A tryptophan in a loop near the C-terminus was the most distinctive residue of the site studied here, on a Cthe-2314-like HEPN domain-containing protein from an unclassified Microbacterium. The binder was a 120-residue nanobody, numbered sequentially along its chain. All structures and effects on binding were computed, and none was measured.

Target sequence: MSHSDHARQLGEVIIAWSNVTDRVERLFIDLADLNDPFVVGVFVEKIRDGQLDEVVHSLAAKLEDSPRDAIRDWIRRVRSARKQRNEYLHGVYLPQRHSDGQEHLYLLGRRVLDRNNATATPAMTKLLSSNLIQLHQELLDLQRRHDELVKEHFPWPVRRSHGEELDL

Starting binder sequence: QVQLQESGGGSVQAGGSLRLSCVASGSVSSIKIMDWYRQAPGKQRELVAGIRNNGDTGYGDFVKGRFTISRDNAKNTVYLQMDSLKPEDTAVYYCAASLGYLPRKDPDYWGHGTQVTVSS

The two are predicted to dock like this:
Amino acid sequence: MSHSDHARQLGEVIIAWSNVTDRVERLFIDLADLNDPFVVGVFVEKIRDGQLDEVVHSLAAKLEDSPRDAIRDWIRRVRSARKQRNEYLHGVYLPQRHSDGQEHLYLLGRRVLDRNNATATPAMTKLLSSNLIQLHQELLDLQRRHDELVKEHFPWPVRRSHGEELDL
Amino acid sequence: QVQLQESGGGSVQAGGSLRLSCVASGSVSSIKIMDWYRQAPGKQRELVAGIRNNGDTGYGDFVKGRFTISRDNAKNTVYLQMDSLKPEDTAVYYCAASLGYLPRKDPDYWGHGTQVTVSS
């Protein structure tokens, strides 16, 4: 994978990730039942990357078992995708020429300690276009799955007599 | 902020058709749901139809089969095609918009409404 190809594919992942995080934020807004856009904005701005997933997971406890489990399963997948995305954000990119005569792109990550031999070896992960393509596909599927679970568990609201609210 | 402007209301004979339009302006990229509600004199406001930004639709039980909701994303416009109109459909029809995907409370924004009158 060339640097240009990698940058383009990472760009696709970043765009798809934005669409997934928008859905996490909207689930937070819906489940927290916050109606003041300024207050919502303050919470979203102050909550660090990843912590909003945990808040959504906790707030789902207010729901009946089936919608609760669907949202929690979805959030678990979001957390996994975030870990994968973070691996591409936290390393140094190194081109390496292999015995096949082609350059391969590596990600130099955190050092792995060997306390028995008093060494610290950086972990190297070969970057494959298939890995970024798979992450991108998972993010697209996360968007699709979110839209499905909303349709399945949160049918279009019908305002009931006496101002009854949707049960959570 | 979001502003909603309805149009297309009017008077029609029973069995006739009307097409309502609602144009959204302002922070339109934040809208996830657009709805039509109606309120007849002396009655509570009720859901007619809704559409999510992905095209997923829903209808009130009384409407299924006669009305169709659709949207044109390029124009930020949602439509309600009303066919086989009955005198019971006489009401003020309101456009509404919501910023979240889940129904929790009333929609976040409302239009001013457009009158639909169906004569017997």
């Amino acid at each position: 994978m060339s640097h240009s190809d990698h940058a383009r594919q990472l760009g696709e992942v970043i765009i798809a990730w934005s669409n997934v995080t928008d859905r996490v934020e909207r689930l937070f807004i819906d489940l927290a039942d916050l109606n003041d856009p300024f207050v919502v904005g303050v919470f979203v701005e102050k909550i660090r990357d990843g912590q909003l997933d945990e808040v959504v997971h906790s707030l789902a406890a207010k729901l009946e078992d089936s919608p609760r489990d669907a949202i929690r399963d979805w959030i678990r997948r979001v957390r996994s995708a975030r870990k994968q995305r973070n691996e591409y954000l936290h390393g140094v990119y190194l081109p390496q020429r292999h015995s096949d005569g082609q350059e391969h792109l590596y990600l130099l990550g955190r050092r792995v300690l060997d306390r028995n031999n008093a060494t610290a070896t950086p972990a190297m992960t070969k970057l494959l276009s298939s890995n970024l393509i798979q992450l991108h596909q998972e993010l697209l599927d996360l968007q699709r799955r979110h839209d499905e679970l909303v349709k399945e568990h949160f049918p279009w609201p019908v305002r009931r007599s006496h101002g009854e609210e949707l049960d959570l | 902020q979001v502003q909603l402007q309805e149009s297309g209301g009017g008077s029609v004979q029973a069995g006739g058709s009307l097409r309502l339009s609602c144009v959204a302006s302002g922070s339109v990229s934040s809208i996830k749901i657009m709805d039509w509600y109606r309120q007849a004199p002396g009655k509570q406001r009720e859901l007619v139809a809704g559409i999510r930004n992905n095209g997923d639709t829903g209808y009130g039980d009384f409407v299924k089969g006669r009305f169709t909701i659709s949207r044109d994303n390029a124009k930020n416009t949602v439509y309600l095609q009303m066919d086989s109109l009955k005198p019971e459909d006489t009401a003020v029809y309101y456009c509404a918009a919501s910023l979240g995907y889940l129904p929790r409370k009333d929609p976040d924004y409302w239009g001013h409404g457009t009158q639909v009158t169906v004569s017997s």

In the starting model, that tryptophan, Trp156, was surrounded by the binder's Ile33 and Asp35 (CDR1), Leu47 (framework) and Arg52 (CDR2). CDR3 reached from target helix residues Arg26, Asp30 and Val150 to loop residues Phe154 and Pro157, while the binder's Lys32 and Arg104 formed salt bridges with target Asp22 and Asp33, respectively. Each design was built from, and compared with, the best design so far.

The first design changed methionine 34 to phenylalanine, tyrosine 101 to histidine and aspartate 106 to proline, which was predicted to weaken binding. No reliable pose was obtained. Of these binder residues, only Tyr101 had made steady contact, lying against target Arg23, Arg26, His146 and Val150 with its backbone hydrogen-bonded to Asp30. The smaller, more polar histidine may have covered that surface less well, although either accompanying mutation could have disturbed the binder's loops.

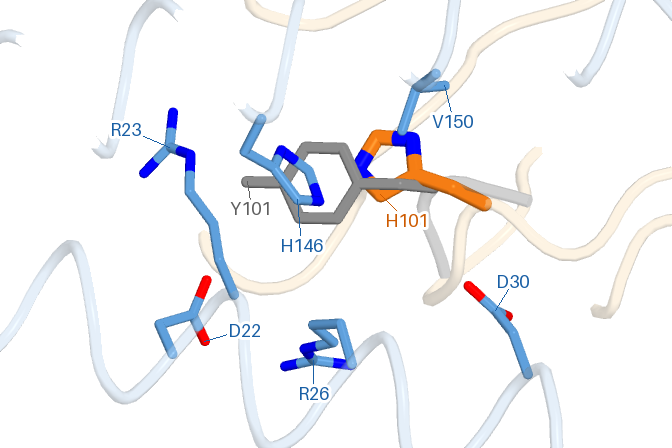
Tyrosine 101 to histidine, overlaid on the earlier pose near target Arg26, His146 and Val150, with the old side chain gray, the new one orange and target residues blue. Here and below, any dashes link polar atoms that lie close in one sampled model; the text goes by what most predictions agree on, which may be fewer bonds.

Modeling suggested that, upon mutation of proline 103 to tyrosine, the binder lost affinity. This CDR3 proline had rested on target Phe154 and Pro157, and the variant could not be placed with confidence. Proline offers a compact nonpolar surface and restrains the backbone, and either property may have mattered.

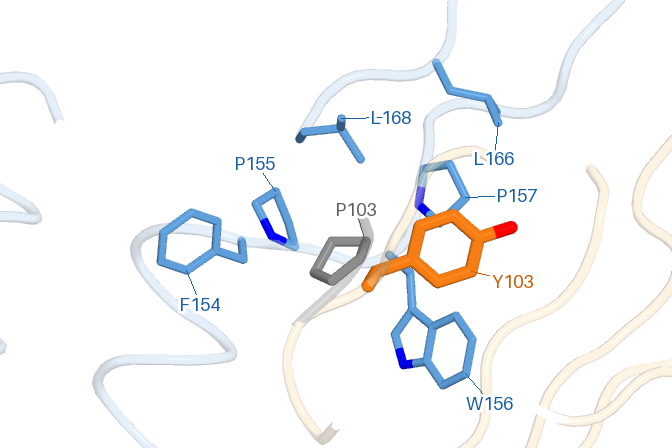
Proline 103 to tyrosine, with target Phe154, Trp156 and Pro157.

Changing glycine 100 to asparagine was, as computed, a large loss for binding. This CDR3 glycine had only grazed target Arg26 and Asp30, so its contacts did not explain the loss or the uncertain pose. Glycine may have allowed a backbone shape that positioned its neighbors.

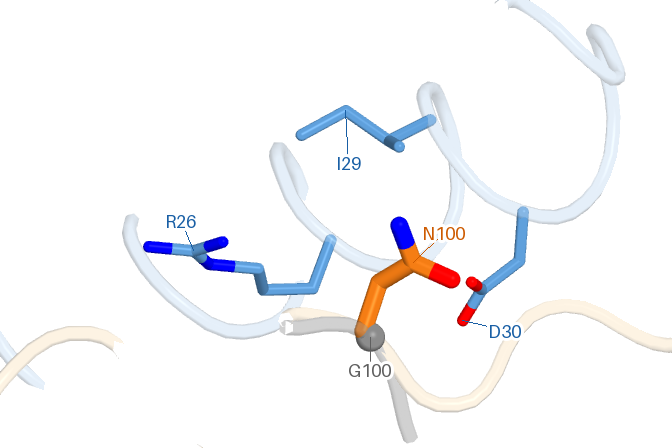
Glycine 100 to asparagine, overlaid on the earlier pose near target Arg26, Ile29 and Asp30.

Mutating serine 30 to lysine, asparagine 54 to aspartate and leucine 102 to tryptophan was predicted to make binding weaker, and left the pose unresolved. Binder Ser30 had lain near target Arg26, and Asn54 near Asp147, so both new charges risked repulsion. Tryptophan may also have been too bulky where Leu102 had fitted against target Asp30, Val150 and Phe154.

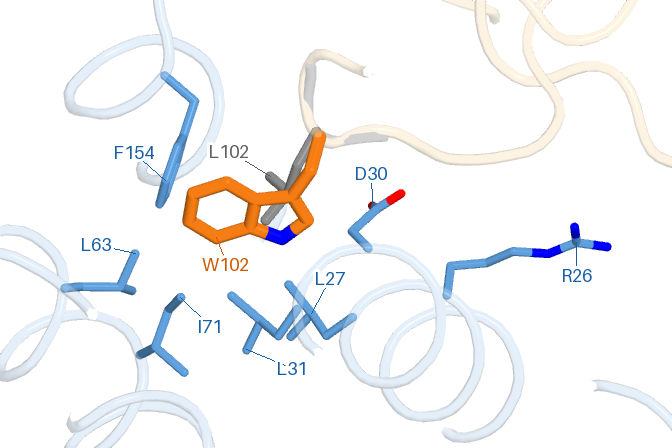
Leucine 102 to tryptophan, overlaid on the earlier pose near target Leu27, Asp30 and Phe154.

With aspartate 35 changed to glutamate, arginine 52 to tyrosine and tyrosine 101 to leucine, the binder lost much of its modeled affinity. Asp35 had hydrogen-bonded to target Trp156, and Arg52 had lain against Val150 and Trp156 while bonding to the Phe154 backbone. These contacts and those of the binder's Tyr101 ring were all put at risk together, and no dependable pose remained to distinguish their effects.

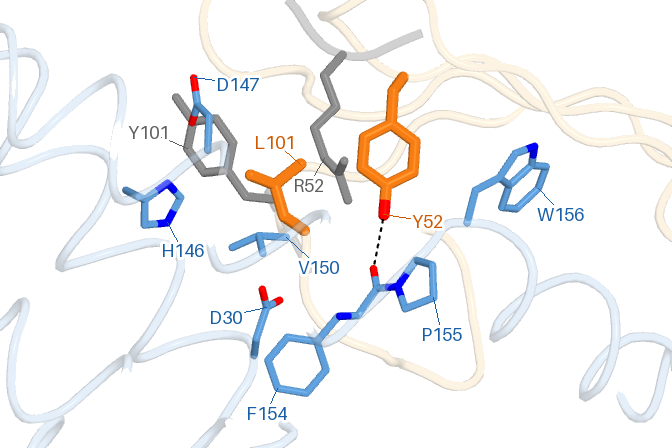
Tyrosine 101 to leucine and arginine 52 to tyrosine, with target His146, Val150 and Trp156.

Changing asparagine 54 to tyrosine and aspartate 106 to asparagine was, as computed, a large gain for binding. In CDR2, Tyr54 packed against target Asp147, which asparagine had hardly reached. In CDR3, Asn106 brushed target Asn35, where aspartate had made no steady contact, and the backbone of binder Ser30 gained a hydrogen bond to target Arg26. Added ring surface and less negative charge against an acidic target could both have helped. The two mutations were carried forward.

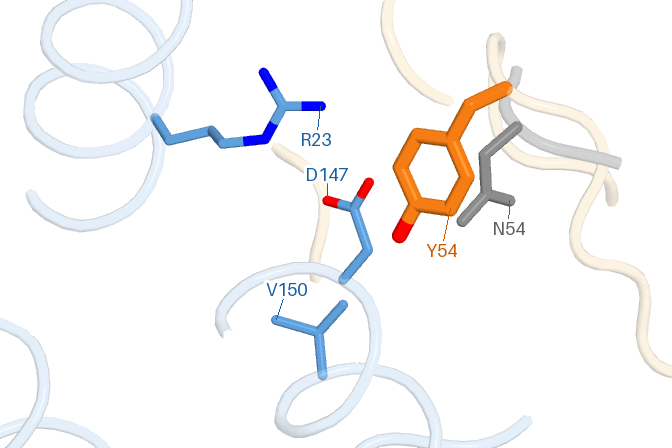
Asparagine 54 to tyrosine, with target Arg23, Asp147 and Val150.

Mutating arginine 52 to leucine and leucine 102 to histidine was predicted to make binding much weaker, and gave no trustworthy pose. Leucine could not reproduce the side-chain hydrogen bond from binder Arg52 to the target Phe154 backbone. Histidine, meanwhile, put a polar ring where binder Leu102 had met target Val150, Phe154 and Leu168.

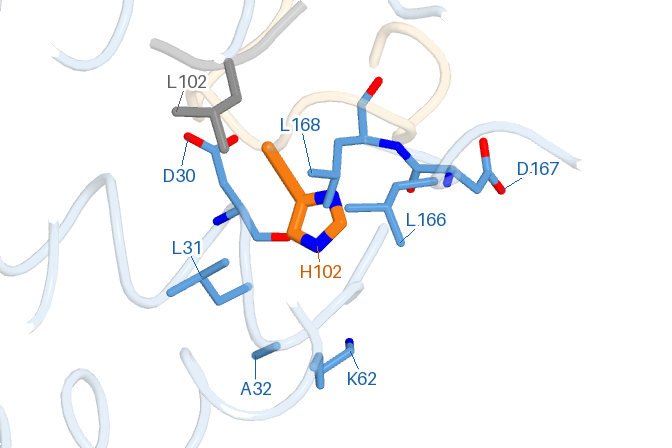
Leucine 102 to histidine, overlaid on the earlier pose near target Asp30, Leu31 and Leu168.

Modeling suggested that, upon mutation of aspartate 56 to tryptophan and leucine 99 to methionine, affinity fell sharply. Binder Asp56 had lain against target Lys151, while Leu99 had touched Pro37 and bonded through its backbone to Arg26. Removing an acid beside a lysine was a plausible cause, but the variant's placement was uncertain and methionine could not be excluded.

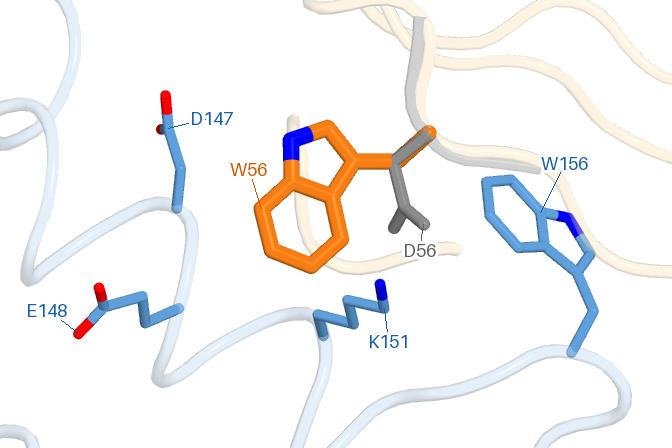
Aspartate 56 to tryptophan, overlaid on the earlier pose near target Asp147, Lys151 and Trp156.

Changing glycine 50 to threonine, tyrosine 101 to lysine and aspartate 108 to leucine was a large computed loss for binding, again without a reliable pose. Binder Gly50 had just touched target Trp156, and Asp108 had just touched Asn35. Threonine may have crowded the tryptophan, while lysine replaced a broad ring with a positive charge beside target Arg23 and Arg26.

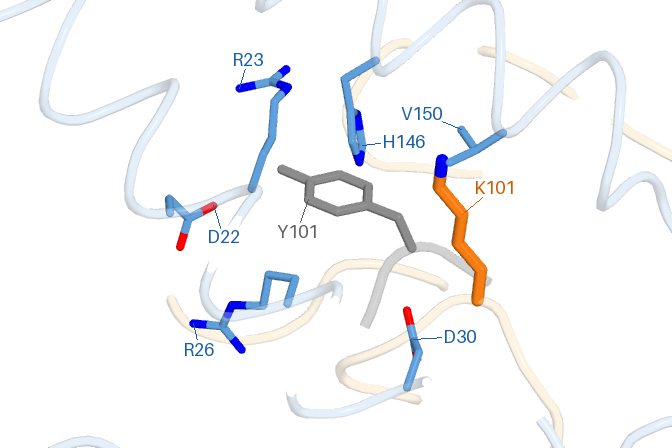
Tyrosine 101 to lysine, overlaid on the earlier pose near target Arg23, Arg26 and His146.

Mutating glycine 58 to asparagine and proline 103 to valine was predicted to weaken binding greatly. Binder Gly58, in CDR2, had bordered target Trp156, and Pro103 had rested on Phe154 and Trp156. Both mutations could have disturbed the fit around the tryptophan, although the pose was too doubtful to show this.

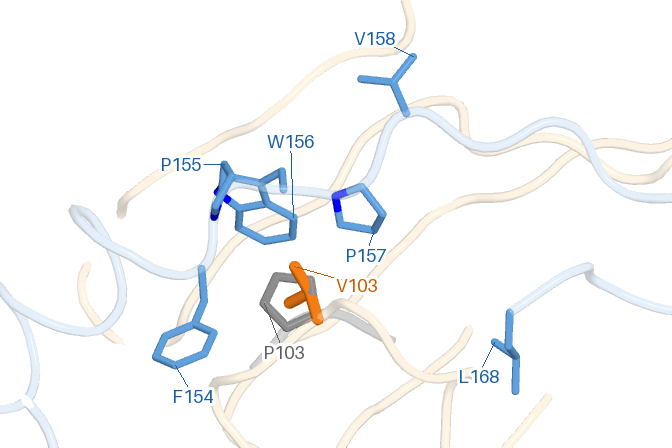
Proline 103 to valine, with target Phe154, Trp156 and Pro157.

With glycine 50 changed to asparagine, arginine 52 to leucine and tyrosine 101 to histidine, the binder lost much of its modeled affinity and had no well-defined pose. The CDR2 mutations added bulk beside target Trp156 and removed the group that bonded to the Phe154 backbone. Histidine again shrank the ring facing target Arg26 and His146, so no single cause could be assigned.

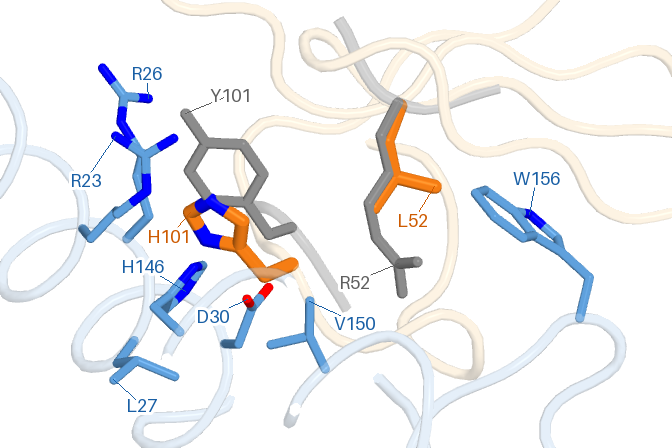
Tyrosine 101 to histidine and arginine 52 to leucine, overlaid on the earlier pose near target Arg26, Val150 and Trp156.

Changing aspartate 108 to asparagine was, as computed, a gain for binding. The CDR3 aspartate had only skimmed target Asn35, whereas asparagine hydrogen-bonded to the backbone of Leu34 and Asn35. An amide can donate hydrogen bonds to backbone carbonyls, which a carboxylate cannot, and neutrality probably suited a loop containing target Asp33 and Asp36. This mutation was carried forward.

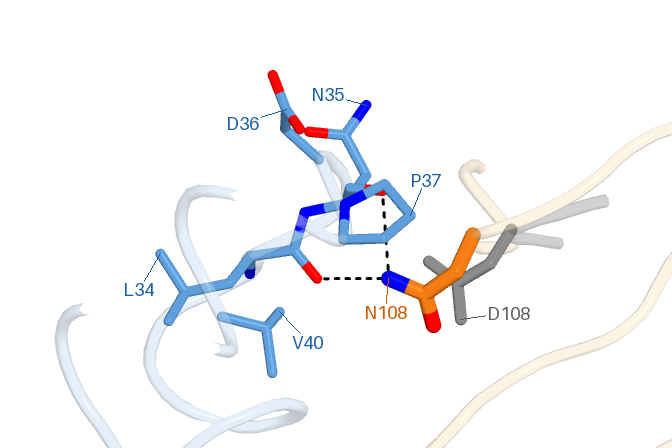
Aspartate 108 to asparagine, with target Leu34, Asn35 and Asp36.

Mutating leucine 102 to isoleucine and proline 103 to tyrosine was predicted to make binding weaker. Ile102 kept the contacts with target Asp30 and Phe154 but lost Leu27 and Val150, and Tyr103 lay against Trp156 and Pro157 instead of Phe154 and Trp156. Binder Asp35 lost its hydrogen bond to target Trp156, and binder Leu47 shifted from Trp156 to Pro157. The tyrosine, already unfavorable alone, may have displaced the target loop.

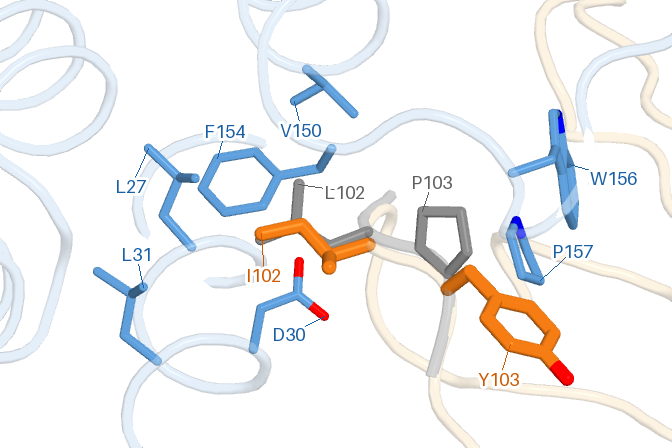
Leucine 102 to isoleucine and proline 103 to tyrosine, with target Asp30, Phe154 and Trp156.

Modeling suggested that, upon mutation of glycine 50 to isoleucine, tyrosine 54 to leucine and glycine 58 to valine, affinity dropped steeply. No confident placement emerged. Branched side chains at both binder glycines may have taken up room needed by target Trp156, and leucine removed the ring that had covered target Asp147.

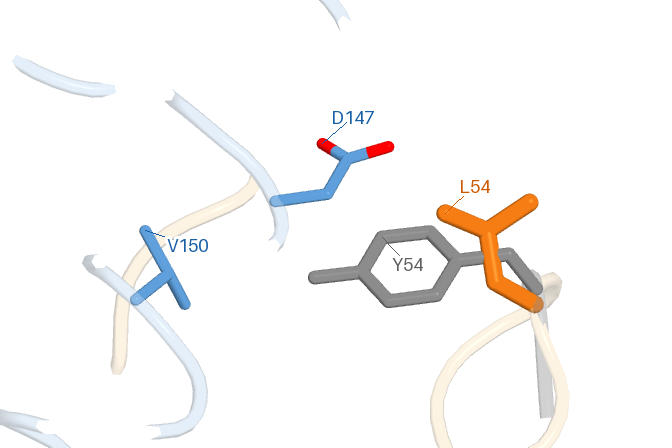
Tyrosine 54 to leucine, overlaid on the earlier pose near target Asp147 and Val150.

Changing aspartate 35 to tyrosine, tyrosine 54 to phenylalanine and leucine 102 to lysine was a computed gain for binding. Tyr35 packed against target Trp156 in place of a hydrogen bond, and the tryptophan now bonded to binder Asp56 and the Thr57 backbone, while binder Leu47 gained contact with target Pro157. Phe54 extended its packing from target Asp147 to Val150 and Lys151. Lys102 kept the contacts with target Asp30 and Phe154 and exchanged Leu27 and Val150 for Leu168, without forming a salt bridge. Broader aromatic packing may have helped, but no mutation was isolated. All three were carried forward.

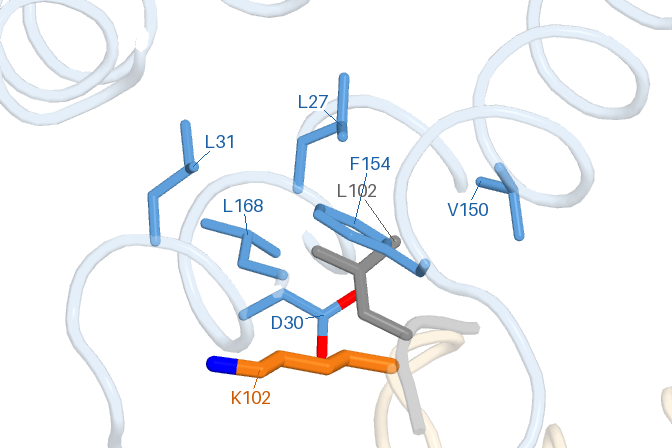
Leucine 102 to lysine, with target Asp30, Phe154 and Leu168.

Mutating tyrosine 59 to phenylalanine and glycine 100 to tyrosine was predicted to weaken binding. Binder position 59 barely reached target Val158 in either form. Tyr100 packed against target Arg26, Ile29, Asn35 and Val40, far more than glycine had, but the surrounding CDR3 contacts changed. Binder Leu99 lost target Val40, Tyr109 lost Pro37, and the salt bridge to Asp33 passed from binder Arg104 to Lys102. New contacts from binder Arg104 to target Asn35 and from Lys105 to Asp167 evidently did not compensate. As with asparagine, a side chain at position 100 may have altered the loop's shape.

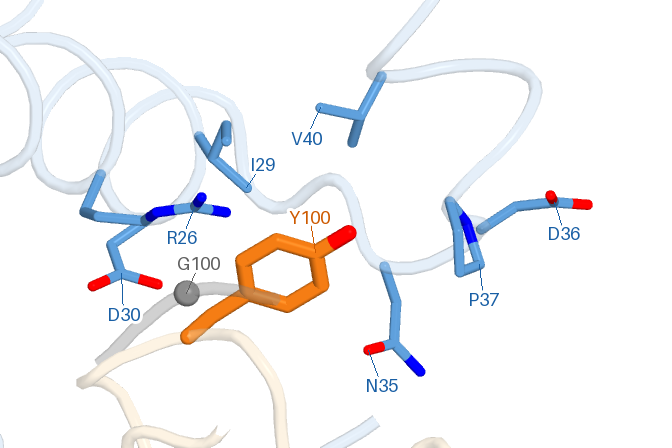
Glycine 100 to tyrosine, with target Arg26, Ile29, Asn35 and Val40.

The best design overall carried Tyr35, Phe54, Lys102, Asn106 and Asn108. Its interface was modeled with confidence, and it was predicted to bind far better than the starting nanobody.

Final binder sequence: QVQLQESGGGSVQAGGSLRLSCVASGSVSSIKIMYWYRQAPGKQRELVAGIRNFGDTGYGDFVKGRFTISRDNAKNTVYLQMDSLKPEDTAVYYCAASLGYKPRKNPNYWGHGTQVTVSS

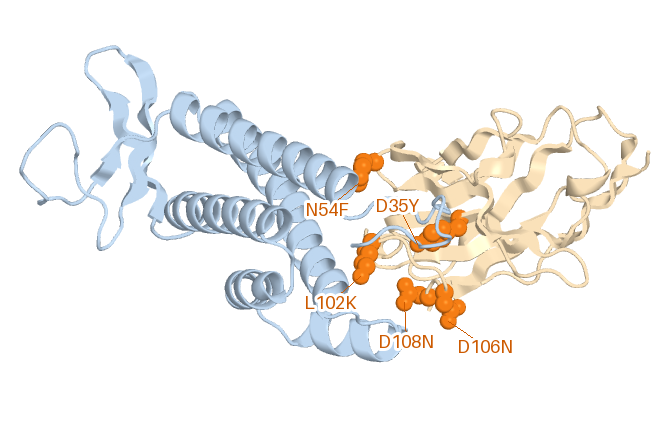
The final complex, with the target pale blue, the binder pale orange and side chains differing from the start shown as orange spheres.

Taken together, the predictions favored enclosing target Trp156 with binder Ile33, Tyr35, Arg52 and Pro103, with hydrogen bonds from Asp56 and the Thr57 backbone. On the target helices, they favored an aromatic ring at binder position 54 over Asp147 and Val150, tyrosine at 101 against Arg26 and His146, and leucine or lysine at 102 between Asp30 and Phe154. Near target Asn35, they favored neutral amides over acids, clearly at binder position 108 and possibly at 106. The salt bridges from binder Lys32 and Arg104 were present in the final model but were never tested by mutation. The clearest changes to avoid were replacements of binder Gly100 or Pro103, each of which lowered predicted binding alone. Replacing binder Gly50, Arg52, Asp56, Gly58 or Tyr101 was also disfavored, although only in combination with other mutations.